The target was a barstar (barnase inhibitor) domain-containing protein from Blautia.

Target sequence: MQEVYVNGEEFDKAEDVWEYLKEELGLEAGDVGGLYDALTELSDDTKITIDMSQVADDDLLDAMEHMVEVMEEAAGESDYLEVVCIE

Starting minibinder sequence: QSRRERRRREAREIVDDILERQGPNLSRGDLVYIIVEIIRYLDDEDMERMLERIREILKSQGERAIDDFDRMVDRLRARRDERRRRRRRRRRR

This is the structural model for those sequences.
């Protein structure tokens, strides 16, 4: 089982969060538009926790919320994926 | 311009760009991404127009694609409404 924790407090920009996810999960997506497809193609049990509770920057918070909505759609399609959001 | 207005403009540009460049070759991932953009950031008039535009593209792919699209839109709008309710409760404190 893969477990990834994303602490939004550690990031300045949404691009950095996306790059972190790609690195931690071994995703081959180019831009964030590929997030859904990459997640639904995972074949190992995966849990992703997105912690936005300490994010102060409104632009970053908004972008992370967008990513979470996409990830939640992917989790609805995949039996391998669980997404937990901490707000 | 407000931050909300900037985001709305950016979302409109992203959706237009993806729909123009990919058209009938729209991947499921791109579809999900732009539907989320539409629902999160566009005002009601632009949202309805863009959702209808996507629906027209999907008609060529069959009834299943339309049904899947409609269900996804319903889920995303419900999540948006729930998030907006939570934000209003927090601000009233």

All structures and binding outcomes described here were predicted by computation, and none was measured.

## Candidate 1: V32W and R75H

Introducing V32W and R75H into the starting binder, the initial baseline, made predicted binding far weaker. Binder V32, in helix 2, had rested against target Y36, V70 and E73, while R75, in helix 4, had formed a salt bridge with target E73. The mutant could not be placed reliably on the target. Crowding by tryptophan or loss of the charge pair may have been responsible, and neither mutation was kept.

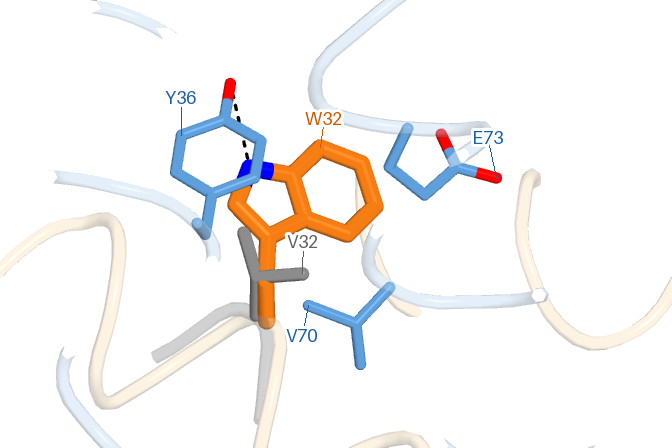
V32W near target Y36, V70 and E73, with the old side chain in gray, the new one in orange and target residues in blue. Only one of the repeated predictions is pictured each time, with dashes for its possible hydrogen bonds; some don't hold up in repeat predictions, and the text doesn't count them.

## Candidate 2: E37G

With E37G, the modelled interface improved, and this candidate became the baseline. The helix 2 glutamate had lain against target H66, whereas glycine made a backbone hydrogen bond to it. Removing a carboxylate beside an acidic surface plausibly helped, although binder R79 lost its contact with target E72, and binder R83 its salt bridges to target E72 and E87.

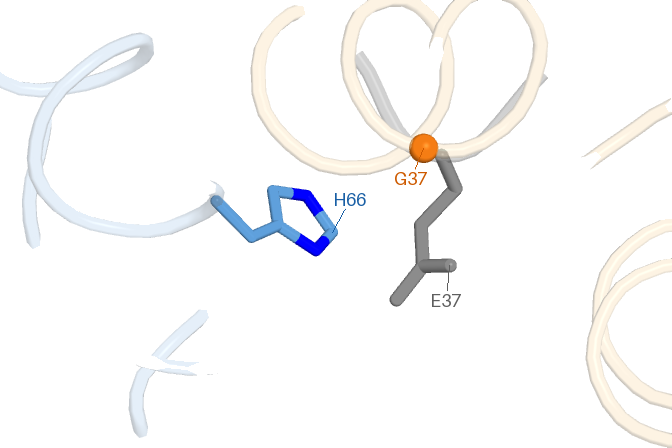
E37G beside target H66.

## Candidate 3: Y41P and L76R

Y41P and L76R together caused a large predicted loss and were discarded. Binder Y41 had contacted target D62 and H66, and binder L76 had touched target E73, but no dependable binding arrangement emerged for the mutant. Proline, which lacks a backbone amide hydrogen, may have disrupted helix 2, although its effect was not separated from that of arginine in helix 4.

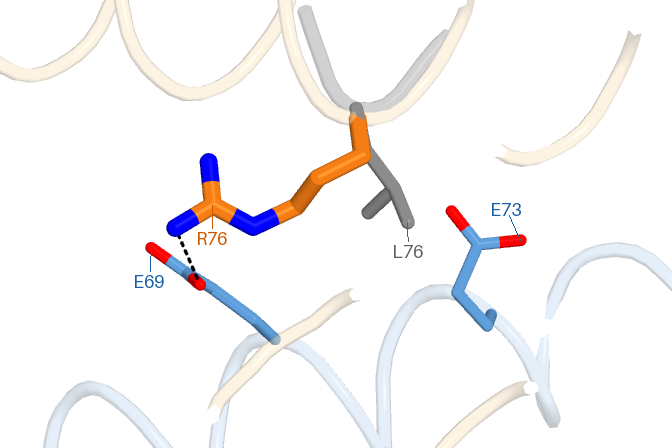
L76R with target E69 and E73.

## Candidate 4: D30E and R87M

The candidate carrying D30E and R87M was a better predicted binder and replaced the baseline. In helix 2, glutamate preserved the backbone hydrogen bond to target G33 without the aspartate's close approach to target D31, which may have eased repulsion. In helix 4, methionine gave up the salt bridge to target E65 and found no lasting partner. Elsewhere, binder S27 gained a hydrogen bond to target D37, and binder Y33 settled against target G33. Neither mutation could be credited alone.

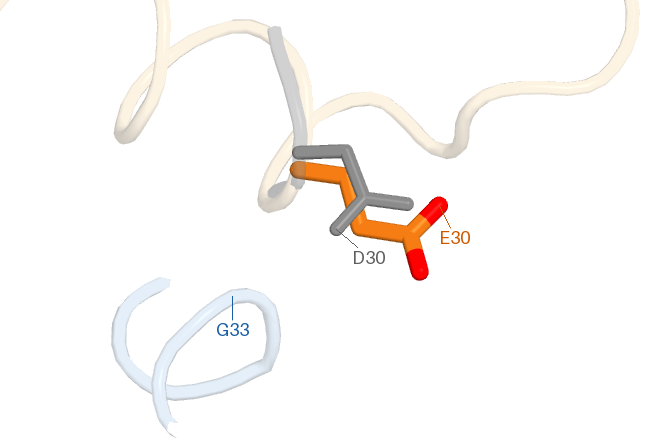
D30E next to target G33.

## Candidate 5: R3H, R40L and Y41F

R3H, R40L and Y41F increased predicted affinity, and all three were carried forward. In helix 1, H3 still touched target D58 but lacked the arginine's salt bridge. In helix 2, L40 surrendered salt bridges to target E65 and E69 and lay against E65, H66 and E69. Binder F41 lost the tyrosine's hydrogen bond to the target D62 backbone while contacting D62 and H66, and binder R83 regained its bridge to target E87. Nonpolar packing around target H66 may have outweighed the lost polar interactions, but individual contributions remained unresolved.

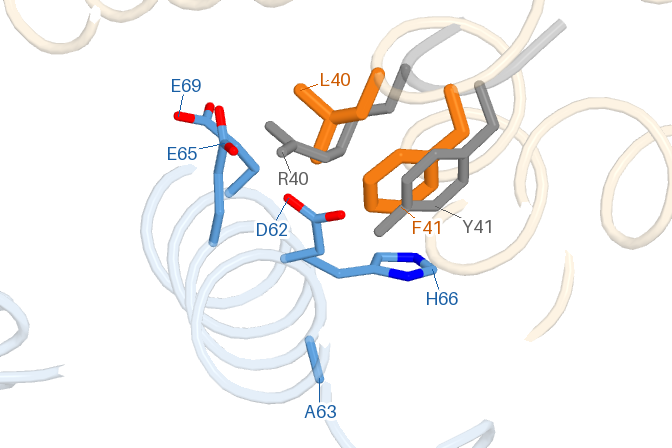
R40L and Y41F among target D62, A63, E65, H66 and E69.

## Candidate 6: L76V and R83K

Two helix 4 mutations, L76V and R83K, left predicted binding about the same and were not adopted. Valine maintained the contact with target E73. Lysine stayed against target E65 and E87 but paired with E65 instead of E69 and E87, while binder V32 lost touch with target E73. Preserving each side chain's general character appeared sufficient.

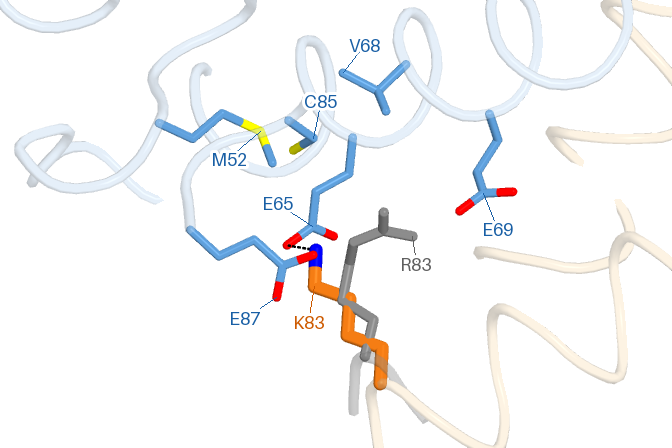
R83K with target M52, E65, V68, E69, C85 and E87.

## Candidate 7: M50Y

M50Y brought neither a predicted gain nor a loss, so the baseline stood. Neither residue at this helix 3 position engaged the target consistently. New contacts elsewhere, binder R90 against target L61 and a salt bridge from binder R91 to target D62, gave no evident benefit.

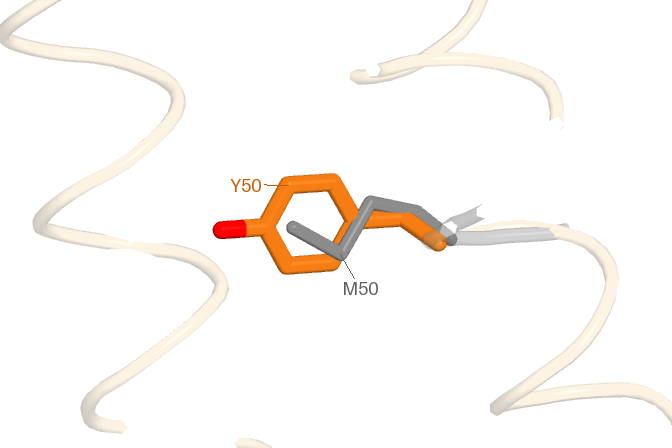
M50Y, with no target residue near enough to be drawn.

## Candidate 8: R28K, M50Y and D74E

Combining R28K, M50Y and D74E left predicted affinity essentially unchanged, and none was retained. In helix 2, lysine leaned on target Y36 as arginine had, probably because both offer a long aliphatic segment. Binder positions 50 and 74, in helices 3 and 4, had no persistent target contact before or after.

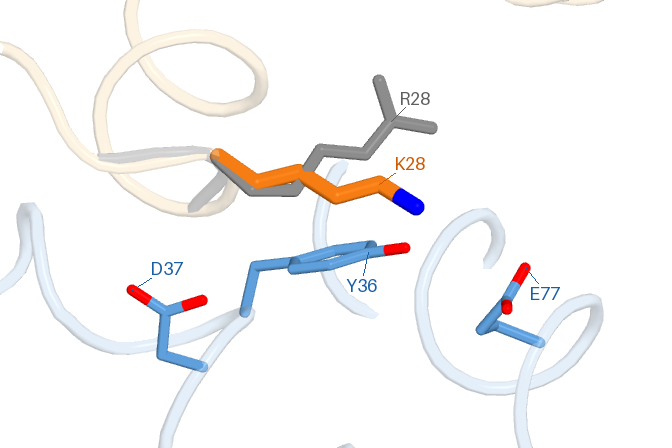
R28K near target Y36, D37 and E77.

## Candidate 9: E10R

After E10R, the modelled interface was about as favorable as before, and the mutation was set aside. Added positive charge might have suited an acidic target, but neither side chain at this helix 1 position formed a stable contact with it.

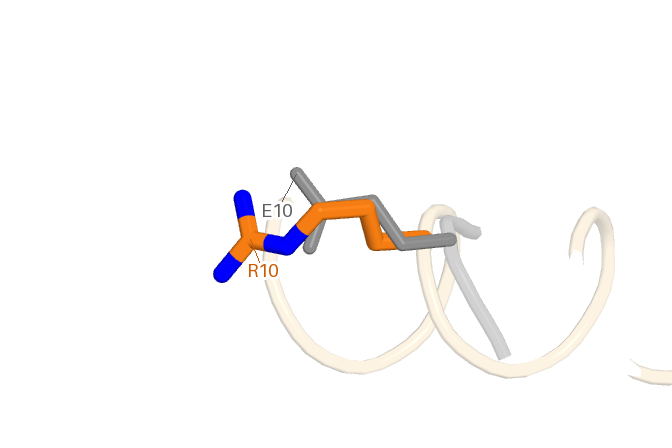
E10R, with no target residue within drawing distance.

## Candidate 10: Y33H

Y33H yielded a comparable predicted binder, and the baseline kept its tyrosine. At this helix 2 position, histidine reproduced the packing against target V32, G33 and H66, as well as the backbone hydrogen bond to H66. A smaller aromatic ring thus seemed adequate, and the tyrosine hydroxyl dispensable.

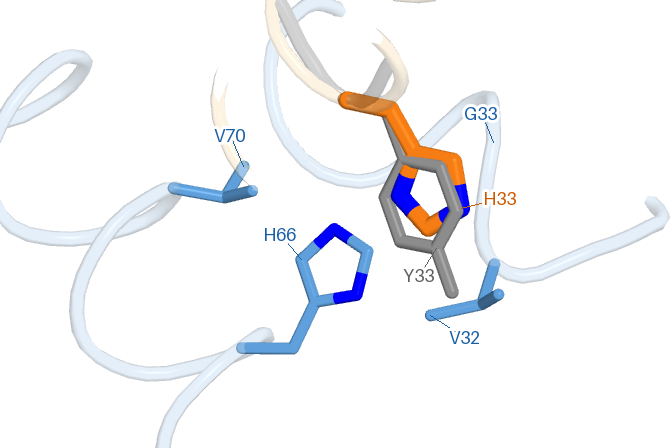
Y33H among target V32, G33, H66 and V70.

## Candidate 11: H3R and F41N

With H3R and F41N, predicted binding held level, and neither was taken forward. The restored arginine formed salt bridges with target D58 and D59. Asparagine, however, lost the phenylalanine's contacts with target D62 and H66, and binder L40 no longer touched target E69. A gain in helix 1 may have offset a loss in helix 2, or both effects may have been small.

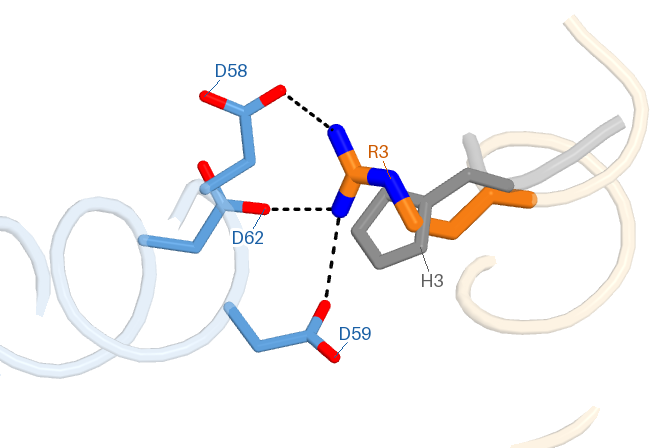
H3R with target D58, D59 and D62.

## Candidate 12: R91H

R91H made no appreciable difference to predicted affinity and was not kept. At the end of helix 4, neither arginine nor histidine had a regular partner on the target, which probably explained the tolerance.

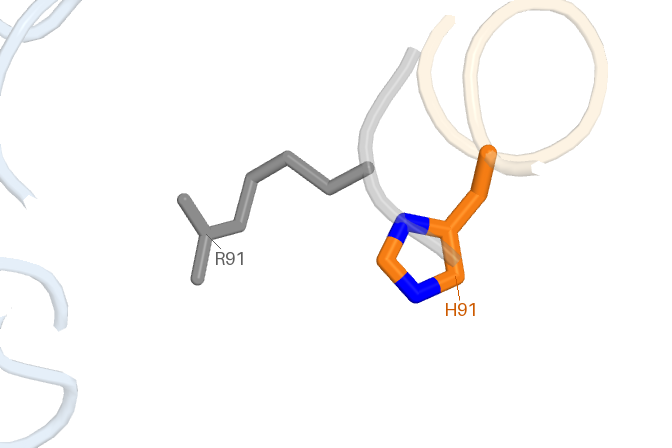
R91H, with the old binder superimposed on the new pose and no target residue close enough to show.

## Candidate 13: R28W

The R28W candidate roughly matched the baseline in predicted binding and did not replace it. Tryptophan rested against target Y36, as arginine and lysine had. This contact apparently required neither a positive charge nor a particular side-chain shape.

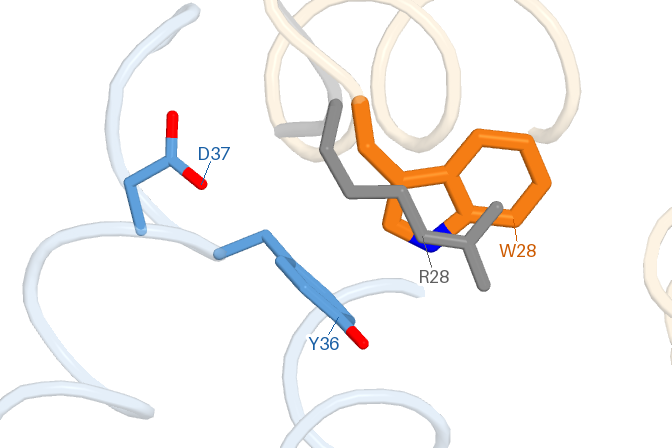
R28W beside target Y36 and D37.

## Candidate 14: H3N, F41W and R83L

When H3N, F41W and R83L were combined, the modelled interface deteriorated, and all three were rejected. Binder N3 lost the contact with target D58, and W41 touched target D62 but no longer H66. Binder L83 lay against target E69, giving up salt bridges to E69 and E87 and packing against E65 and E87.

Elsewhere, binder V32 and R79 lost their interactions with target E73, and binder L40 its contact with target E65. New contacts from binder E30 to target G33 and binder Y33 to target V70 evidently did not compensate. Removing a positive charge among glutamates was a plausible cause, though it was not isolated.

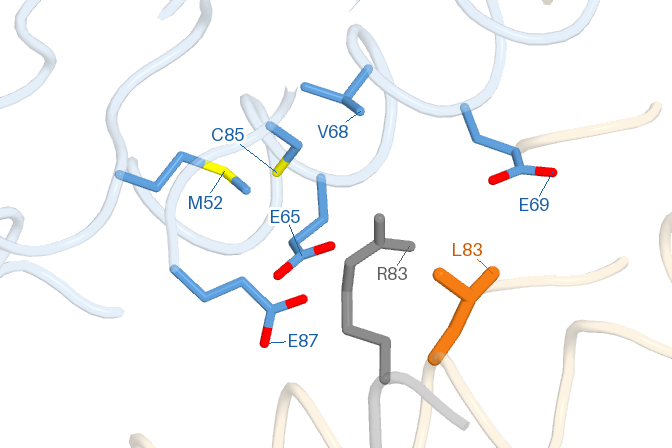
R83L with target M52, E65, V68, E69, C85 and E87.

## Candidate 15: F41W and R91I

Pairing F41W with R91I produced no clear predicted change, leaving the baseline in place. Tryptophan kept the contact with target D62 and replaced packing against H66 with a hydrogen bond, while binder position 91 remained disengaged. This tolerance suggested that the previous candidate's loss involved H3N, R83L or the combination, rather than tryptophan alone.

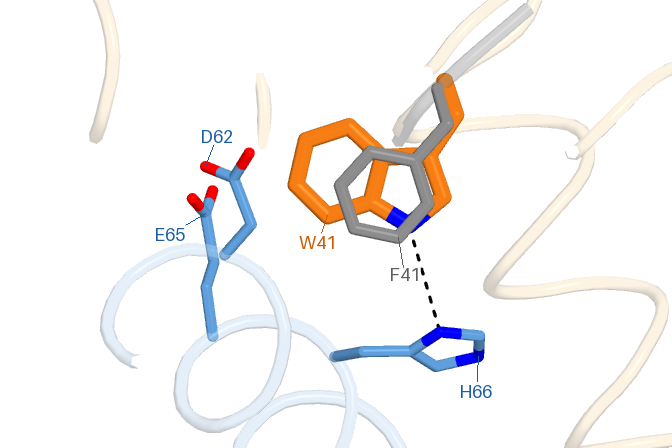
F41W near target D62, E65 and H66.

## Candidate 16: R28K

On its own, R28K was neutral for predicted binding and was not adopted. Lysine again took over the arginine's contact with target Y36, in agreement with candidate 8.

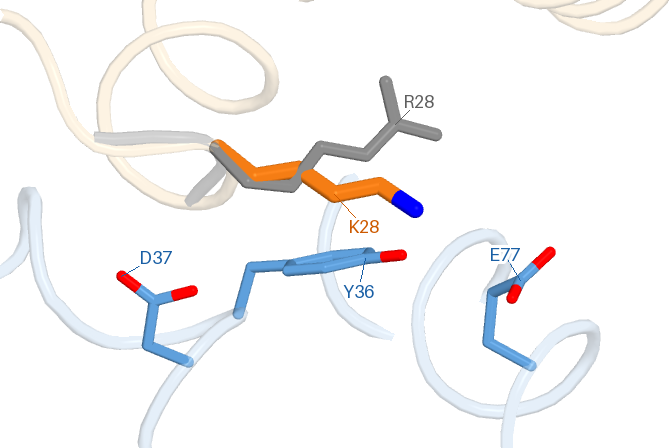
R28K alongside target Y36, D37 and E77.

## The final design and the target's preferences

Candidate 5 was the best design overall and a far better predicted binder than the start, with a complex that was modelled with confidence. It carried R3H, D30E, E37G, R40L, Y41F and R87M.

Final sequence: QSHRERRRREAREIVDDILERQGPNLSRGELVYIIVGIILFLDDEDMERMLERIREILKSQGERAIDDFDRMVDRLRARRDERRRRMRRRRRR

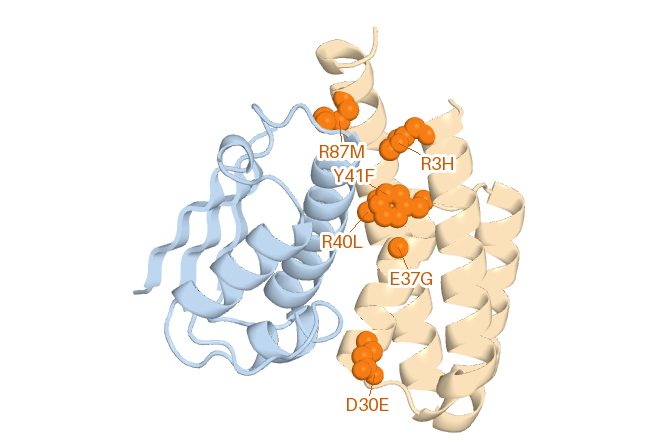
The final complex, with the target in pale blue, the binder in pale orange and side chains that differ from the start as orange spheres.

The predictions favored a largely uncharged face on binder helix 2, flanked by basic residues. Compact V32 and V36 together covered target Y36, H66, E69, V70 and E73, while an aromatic ring at binder position 33, glycine at 37, leucine at 40 and phenylalanine at 41 surrounded target H66. Binder S27 and the G29 backbone hydrogen-bonded to target D37. On the flanks, binder R7 paired with target D59 and D62, and binder R75, R79, R83 and R86 engaged target E69, E73 and E87.

Binder position 28 tolerated lysine or tryptophan, 33 histidine, 41 tryptophan, 76 valine and 83 lysine, and mutations without target contacts offered no predicted gain. Salt bridges were not uniformly valuable, since those from binder positions 3, 40 and 87 were lost in improved candidates. The predictions argued most directly against glutamate at binder position 37. They also disfavored V32W with R75H, Y41P with L76R, and the combination containing R83L. Although these mutations were never tested singly, they suggested avoiding bulk at position 32, proline in helix 2 and loss of positive charge at positions 75 and 83.